Q: What surface does this binder cover on its target, an ankyrin repeat domain-containing protein from an unclassified Aureispira?
The target, possibly one domain of that protein: MASNLTSYNLVIHALRQGSTIDWIKLAKKIHDFPNGCDALIGRRWITNAIDCGSFQSVVWMLSQEVDLNFVDEEGYSVLHSCIDRYLPSKYTIMQLLIDYNAPIDIGTKEHQLAVNGWSPLHMAVARKDIQAVRLLLKNGANTTLRTCIDNYATAREEARYYGYLDIAALL
The starting 77-residue minibinder: MSEETKEIRKEFIEKYIELSELIEEVEDIMSEDGSSDSDEEEELKFLVSQLEPLDDEMEKDYEKDIRELFEEEEEEQ

Modelled complex:
């Protein structure tokens, strides 16, 4: 338990402030880094890097061929996780993930029972994140997808419902 | 994204992967010997010095894309 926290903190620190040589050395010491999950909370290391790492840490992880086609236990894909990033480089990381073929139109886990859950575009609208909306649209996000919940709304319909007229105008 | 931008990013990624693999190989040699001589340390420093500008340039290229996207929207308003 204590050794798992120490290893977790060591890798998190390296993802935030380290460089390629640091990550190479850690990958030799830590069995599940970078292609698996951390031993503390069971999160994928790519998700940890998206949440709190540098742009360069994500580039390095992508060079290690980590899987980008998952939905985690909370229902988040890599793009959903990136929309909730509160640190610098959010939009550059988002574009980087898209360039590496992160699925743009994947739904969240709690919406998997219907046609489409919250796409990253729906989530960007829900977060009132006009810059994420612009970036997703530039990259061909499907504006016709509907949520699988009660209102079956497109992203534009959700934006209009919440009064986000500047966002709705883009959709 | 233009085809030219896609090719530039592909070239950066290929160079990055190549350098990262060389760094890993040198680091493996240093670890197996249990000692590092000055030649291996200098090679590692050289490879890292080649990688750092590539990292910086790549992020700047992405930042330019993002800035241009947001500036286009401002001009239309």
């Amino acid at each position: 338990m204590a050794s798992n926290l120490t290893s977790y903190n060591l890798v998190i620190h390296a993802l935030r402030q380290g460089s390629t040589i640091d990550w190479i050395k850690l990958a030799k010491k830590i069995h599940d880094f970078p292609n698996g999950c951390d031993a503390l909370i069971g999160r994928r290391w790519i998700t940890n890097a998206i949440d709190c790492g540098s742009f360069q840490s994500v580039v390095w992880m992508l060079s290690q061929e980590v899987d980008l086609n998952f939905v985690d236990e909370e229902g988040y894909s890599v793009l959903h996780s990136c929309i909730d990033r509160y640190l610098p480089s959010k939009y550059t990381i988002m574009q980087l993930l898209i360039d590496y073929n992160a699925p743009i139109d994947i739904g969240t886990k709690e919406h998997q029972l219907a046609v489409n859950g919250w796409s990253p575009l729906h989530m960007a609208v829900a977060r009132k994140d006009i810059q994420a909306v612009r970036l997703l649209l530039k990259n061909g996000a499907n504006t016709t997808l509907r949520t699988c919940i009660d209102n079956y709304a497109t992203a534009r319909e959700e934006a209009r419902y919440y009064g986000y007229l500047d966002i709705a105008a883009l959709l | 994204m233009s085809e030219e931008t896609k090719e530039i990013r592909k070239e950066f990624i290929e160079k990055y992967i190549e350098l990262s693999e060389l760094i890993e190989e040198v680091e493996d040699i240093m670890s197996e010997d249990g000692s590092s001589d000055s030649d291996e340390e200098e090679e590692l420093k050289f490879l890292v010095s080649q990688l750092e500008p590539l990292d910086d340039e790549m992020e700047k290229d992405y930042e330019k894309d993002i800035r241009e996207l947001f500036e286009e929207e401002e001009e239309e308003q």

A: Two binder helices lie across a mostly helical face, running from the target's Thr20, Ile24 and Lys28, past Phe55 and Val59, to Tyr91 and Leu135. All structures and changes in binding here are computed, not measured.

Q: The first step is R9F+I23V. Binder Arg9 forms a salt bridge with target Asp99, and binder Ile23 rests on target Ile24. How is binding affected?

A: Negatively, by prediction. Phe9 lies against target Tyr100, Val23 meets target Ile21, and binder Glu27 loses its bridge to target Lys28. The new packing probably cannot repay the lost charge pairs.

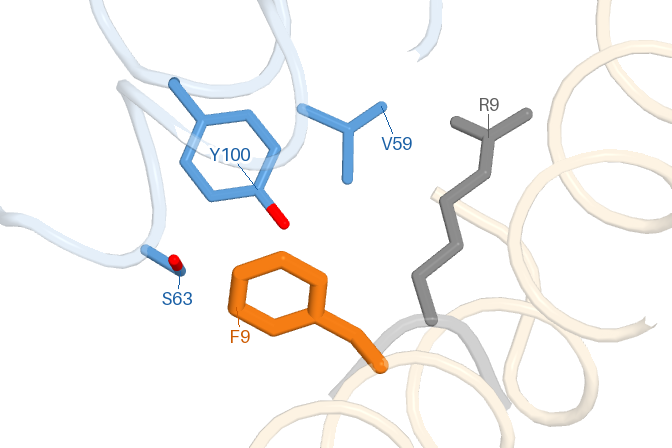
R9F near target Val59, Ser63 and Tyr100, with the old side chain gray, the new one orange and target residues blue. These views use one predicted model apiece and draw its polar contacts as dashes; the text follows the consensus of the predictions, so the two can differ.

Q: In I13T+Y16T+L44E+E59D, the old residues respectively touch target Tyr100; Thr20, Val59, Trp60 and Ser63; Ile21, faintly; and Phe55, Gln56 and Ser89. Should I expect binding to hold or change?

A: Expect a large change for the worse. No reliable pose emerges, so contacts cannot explain it, though threonine is a small substitute for binder Tyr16's broad ring.

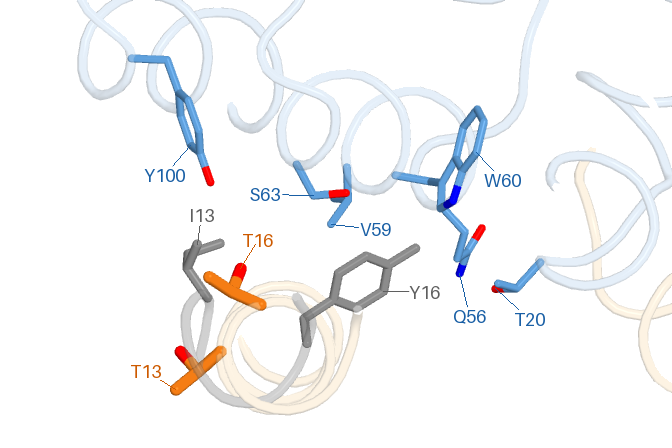
Y16T and I13T with target Thr20, Gln56, Val59, Trp60, Ser63 and Tyr100.

Q: Take Y16T+S20V+Y62L+D65V. Besides Tyr16, this replaces binder Tyr62, which spans target Phe55, Thr92, Gln95 and Leu96 and hydrogen-bonds to Asp99. Binder Ser20 and Asp65 only graze the target. Where does it land relative to the working design?

A: Far below in predicted binding, again without a trustworthy pose. Removing both widely connected tyrosines is a plausible cause.

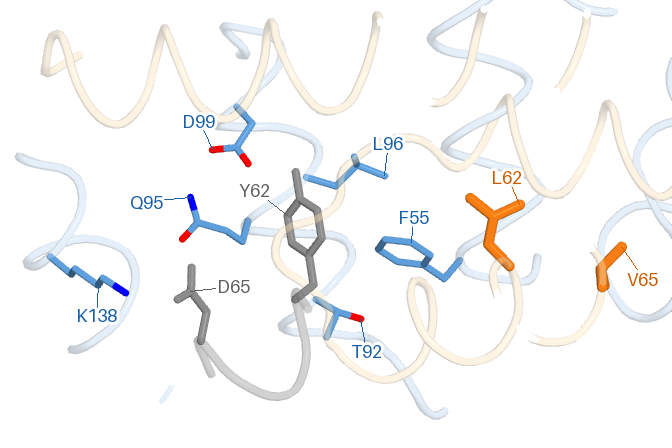
Y62L and D65V on the earlier pose, with target Phe55, Thr92, Gln95, Leu96, Asp99 and Lys138.

Q: Evaluate E24Q+E27N+L44R+E63D. The binder's three glutamates contact target Ile24, Lys25 with Lys28, and Thr92, respectively; its Leu44 brushes target Ile21.

A: It is predicted to underperform. Gln24 reaches target Ile24 and Lys25, but Asn27 and Arg44 hold no lasting contact, and Asp63 hardly reaches target Thr92. Shorter side chains and less negative charge beside the lysines may both hurt.

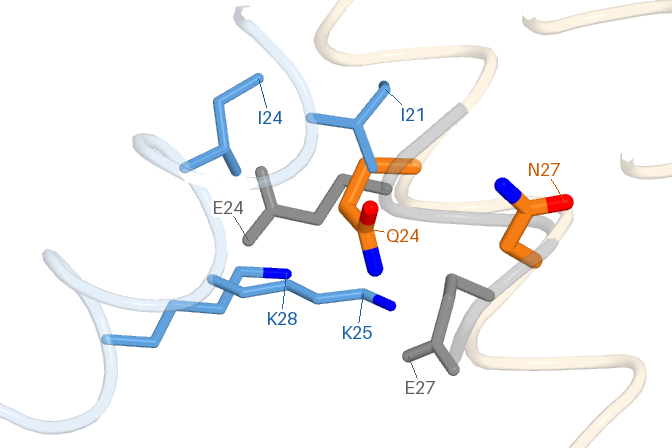
E24Q and E27N with target Ile21, Ile24, Lys25 and Lys28.

Q: I need something at least as good as the working design. Does S20I+E73A qualify? Binder Ser20 skims target Thr20, Ile24, Trp60 and Gln64; binder Glu73 leans on target Arg134.

A: Yes, as a predicted tie, so the starting design stays. Ala73 still touches target Arg134 and Ile20 settles on target Thr20, but binder Tyr16 loses its hydrogen bond there. Gains and losses may cancel.

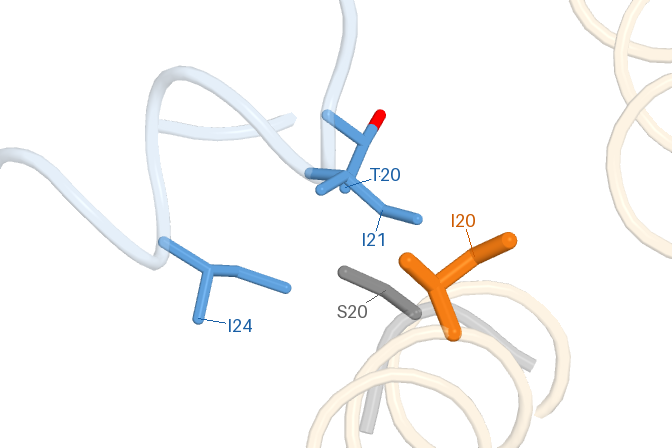
S20I with target Thr20, Ile21 and Ile24.

Q: Next is S20I+S31E+V48N+D56N. Binder Ser20 touches lightly, and the other three have no stable contact. What happens to binding?

A: It improves in the prediction, and this becomes the working design. Ile20 packs against target Thr20 and Ile24, Asn48 meets target Ile21, and Glu31 and Asn56 graze target Lys28 and Gln56. Fuller coverage of the isoleucine patch may outweigh losses that include binder Glu27's salt bridge. S20I also appeared in the tie, so it cannot take sole credit.

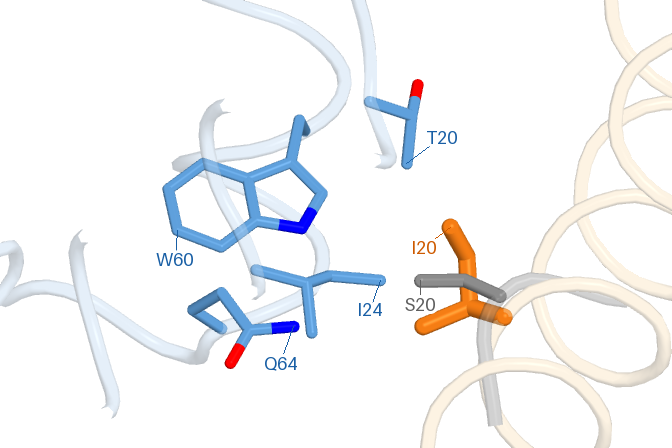
S20I with target Thr20, Ile24, Trp60 and Gln64.

Q: With R9Y+E24R+E31I+N48V, the outgoing residues respectively bridge to target Asp99, rest on Ile24, graze Lys28 and touch Ile21. Should binding stay intact or change?

A: It is predicted to become much worse, with no dependable pose to inspect. Dropping two acids and adding arginine near the target's lysines could be unfavorable, as could losing the bridge.

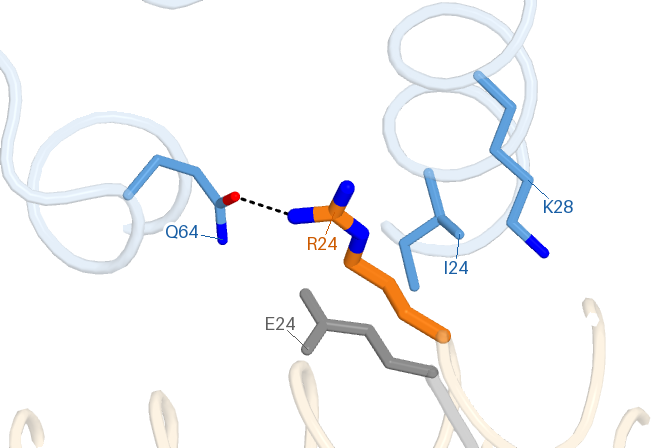
E24R with target Ile24, Lys28 and Gln64.

Q: Binder Leu51 sits against target Thr20, and binder Asn56 just reaches target Gln56. Where does L51S+N56H land?

A: Far below the working design, as modelled. Neither new residue keeps a contact, binder Tyr16 leaves target Val59 and Trp60, and binder Lys6 replaces Arg9 at target Asp99. Leucine's nonpolar bulk may help seat the helices, though neither swap is isolated.

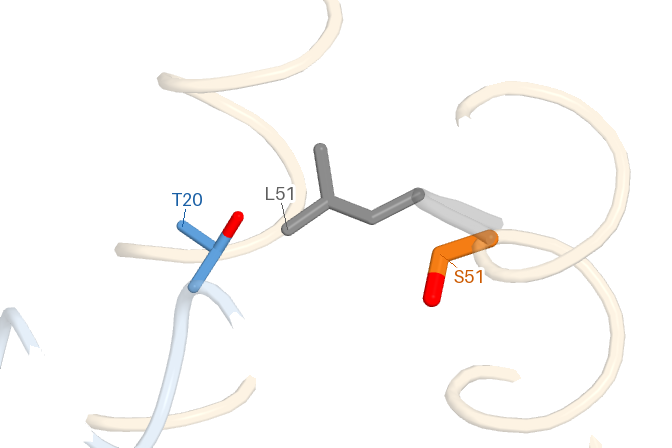
L51S with target Thr20.

Q: Evaluate I17A+E24L+E27R+E59D. Binder Ile17 grazes target Ser63, and its Glu24 and Glu27 cover target Ile24, Lys25 and Lys28. Binder Glu59 touches target Phe55 and hydrogen-bonds to Gln56 and Ser89.

A: It is predicted to underperform by a wide margin. The pose shifts: Ala17 touches only lightly, Leu24 lies on target Ile24 and Lys25, and Arg27 sits near that positive Lys25. Asp59 bonds to target Thr92 instead of its former partners. Repulsion and shorter reach are likely contributors.

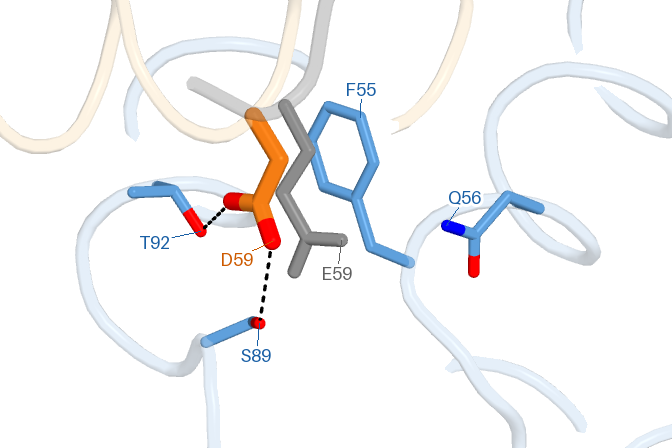
E59D with target Phe55, Gln56, Ser89 and Thr92.

Q: Does L44I+D55E at least match the working design? Binder Leu44 brushes target Ile21, and binder Asp55 rests on target Gln56.

A: Yes, it is predicted to surpass it, and both swaps carry forward. Ile44 and binder Ile23 now pack against target Ile21. Glu55 keeps target Gln56 and hydrogen-bonds to Thr20, which binder Ile20 leaves. Glutamate's extra carbon probably supplies the reach, while isoleucine's branching may fit the nonpolar patch better.

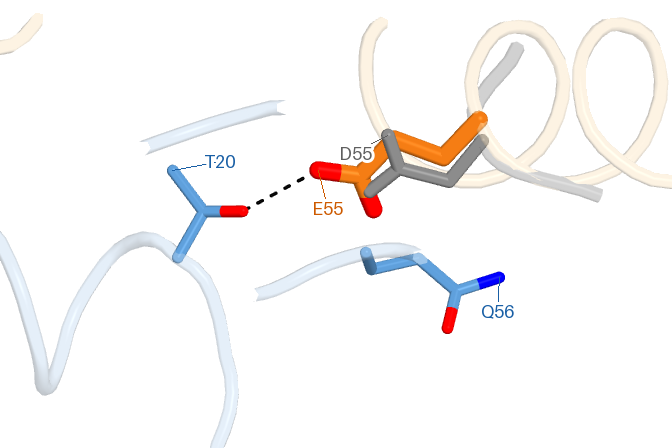
D55E with target Thr20 and Gln56.

Q: How does E24P+E27Q+E55N+F70Y affect binding? Binder Glu24 now also hydrogen-bonds to target Gln64, Glu27 lies on the target lysines, Glu55 bonds to target Thr20, and Phe70 covers target Tyr91 and Gln131.

A: Very negatively, by prediction. Pro24 loses contact, Asn55 drops target Thr20, and Tyr70 drops target Tyr91. Gln27 hydrogen-bonds to target Lys28, but binder Asp28's bridge there disappears. Proline may also distort the helix.

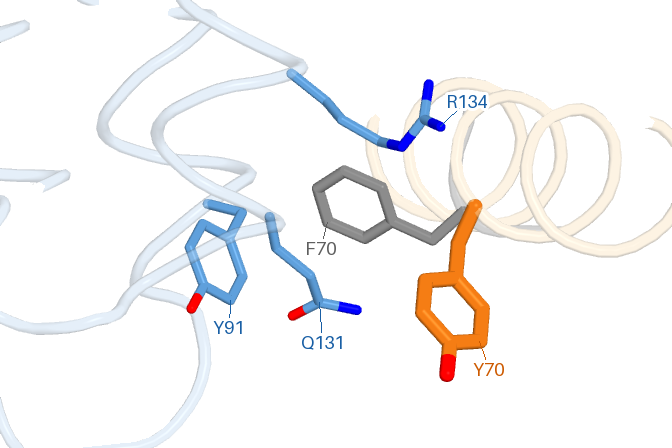
F70Y with target Tyr91, Gln131 and Arg134.

Q: In I13M+E27G+D28A+Y62T, binder Ile13 starts on target Tyr100, Glu27 and Asp28 at the target lysines, and Tyr62 across the surface around target Leu96. Should I expect a change?

A: Yes, a large predicted decline. Met13 adds target Val59 and Ser63, but Gly27 and Ala28 touch nothing consistently, and Thr62 retains only target Thr92 and Gln95. Losing both the ring and the acids probably overwhelms any gain.

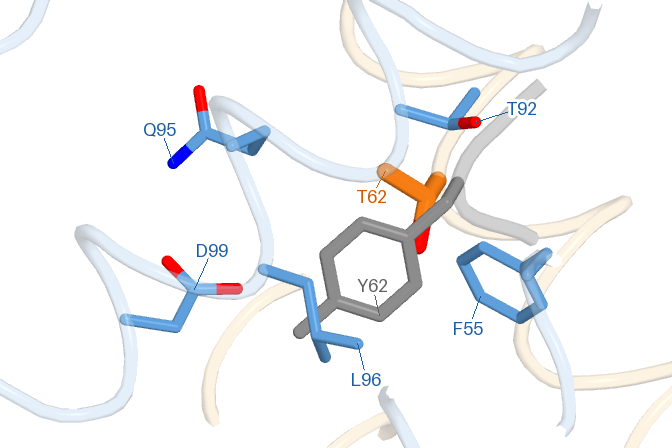
Y62T with target Phe55, Thr92, Gln95, Leu96 and Asp99.

Q: Binder Lys10 has no regular partner, and binder Glu27 lies along target Lys25 and Lys28. Where does K10Q+E27Y land?

A: On par in the prediction, so the working design stays. Gln10 remains free, while Tyr27 covers both lysines and target Ile24. A ring against the lysines' carbon chains can apparently stand in for the acid.

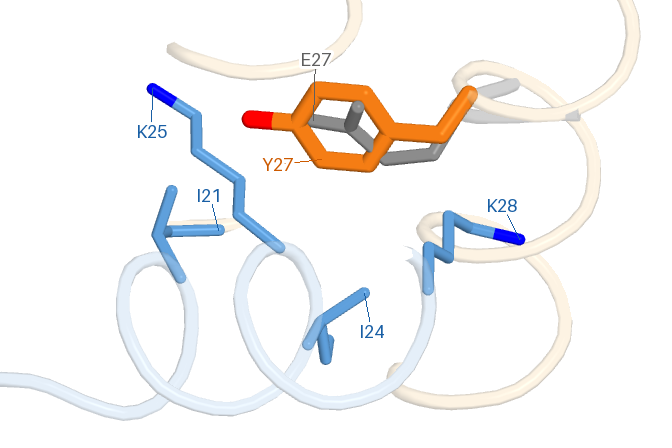
E27Y with target Ile21, Ile24, Lys25 and Lys28.

Q: Evaluate M1G+E24L+E55L+F70G. Binder Met1 grazes target Asp99, the glutamates bond to target Gln64 and Thr20, and binder Phe70 covers target Tyr91 and Gln131.

A: It is expected to underperform. Gly1 loses contact and Gly70 merely brushes target Arg134. The leucines still touch target Ile24 and Gln56, but their side chains cannot hydrogen-bond. Those lost bonds and the missing ring probably share the cost.

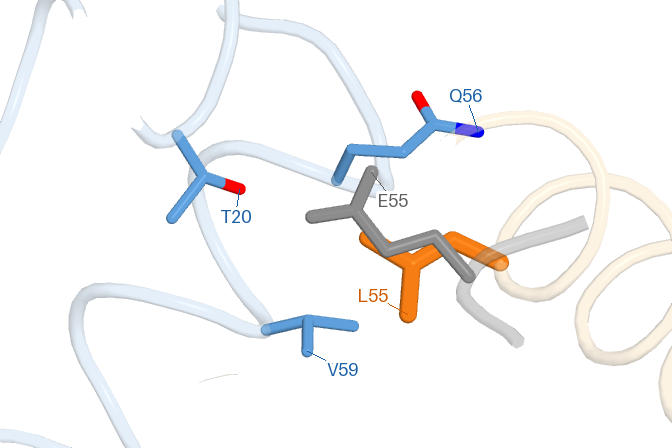
E55L with target Thr20, Gln56 and Val59.

Q: Is Y16A+E27Y+E55L+I66V at least as good as the working design? Binder Tyr16 covers target Val59, Trp60 and Ser63, the glutamates meet the target lysines and Thr20, and binder Ile66 touches target Tyr91, Thr92 and Leu135.

A: No, it is predicted to fall short. The pose moves, leaving Ala16 and Tyr27 without steady partners. Leu55 touches target Gln56 and Val59 but lacks the Thr20 bond, and Val66 misses target Leu135. Smaller side chains at 16 and 66 may loosen the fit.

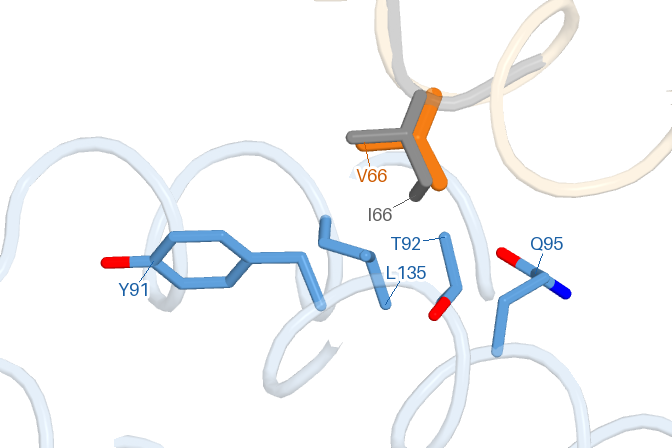
I66V with target Tyr91, Thr92, Gln95 and Leu135.

Q: Which design is best overall?

A: The one carrying S20I+S31E+L44I+V48N+D55E+D56N, predicted to bind far better than the start, with a confidently modelled interface.
Its sequence: MSEETKEIRKEFIEKYIELIELIEEVEDIMEEDGSSDSDEEEEIKFLNSQLEPLENEMEKDYEKDIRELFEEEEEEQ

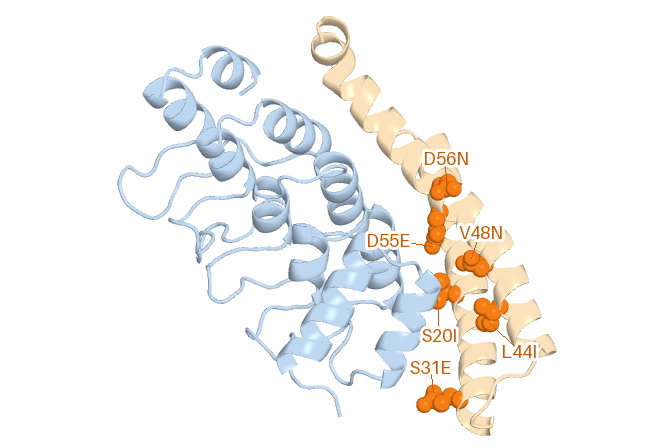
The final complex, with the target pale blue, the binder pale orange and side chains changed from the start as orange spheres.

Q: What does this target want from a binder?

A: The predictions favor aromatic rings at binder 16, over target Val59 and Trp60; at 62, across Phe55 and Leu96; and at 70, against Tyr91. They favor branched nonpolar side chains at binder 20, 23, 44 and 51, around target Thr20, Ile21 and Ile24, and at 66, reaching Leu135.

Among polar contacts, they favor glutamates at binder 24, 55 and 59, long enough to bond with target Gln64, Thr20, and Gln56 with Ser89. Binder Arg9 complements target Asp99, and binder Asp28 complements target Lys28, while binder 27 accepts glutamate or tyrosine.

They disfavor shrinking the rings, shortening the glutamates, placing positive charge beside target Lys25 and Lys28, and putting proline or glycine at helical contacts. Because swaps always came in groups, each single-position preference remains an inference.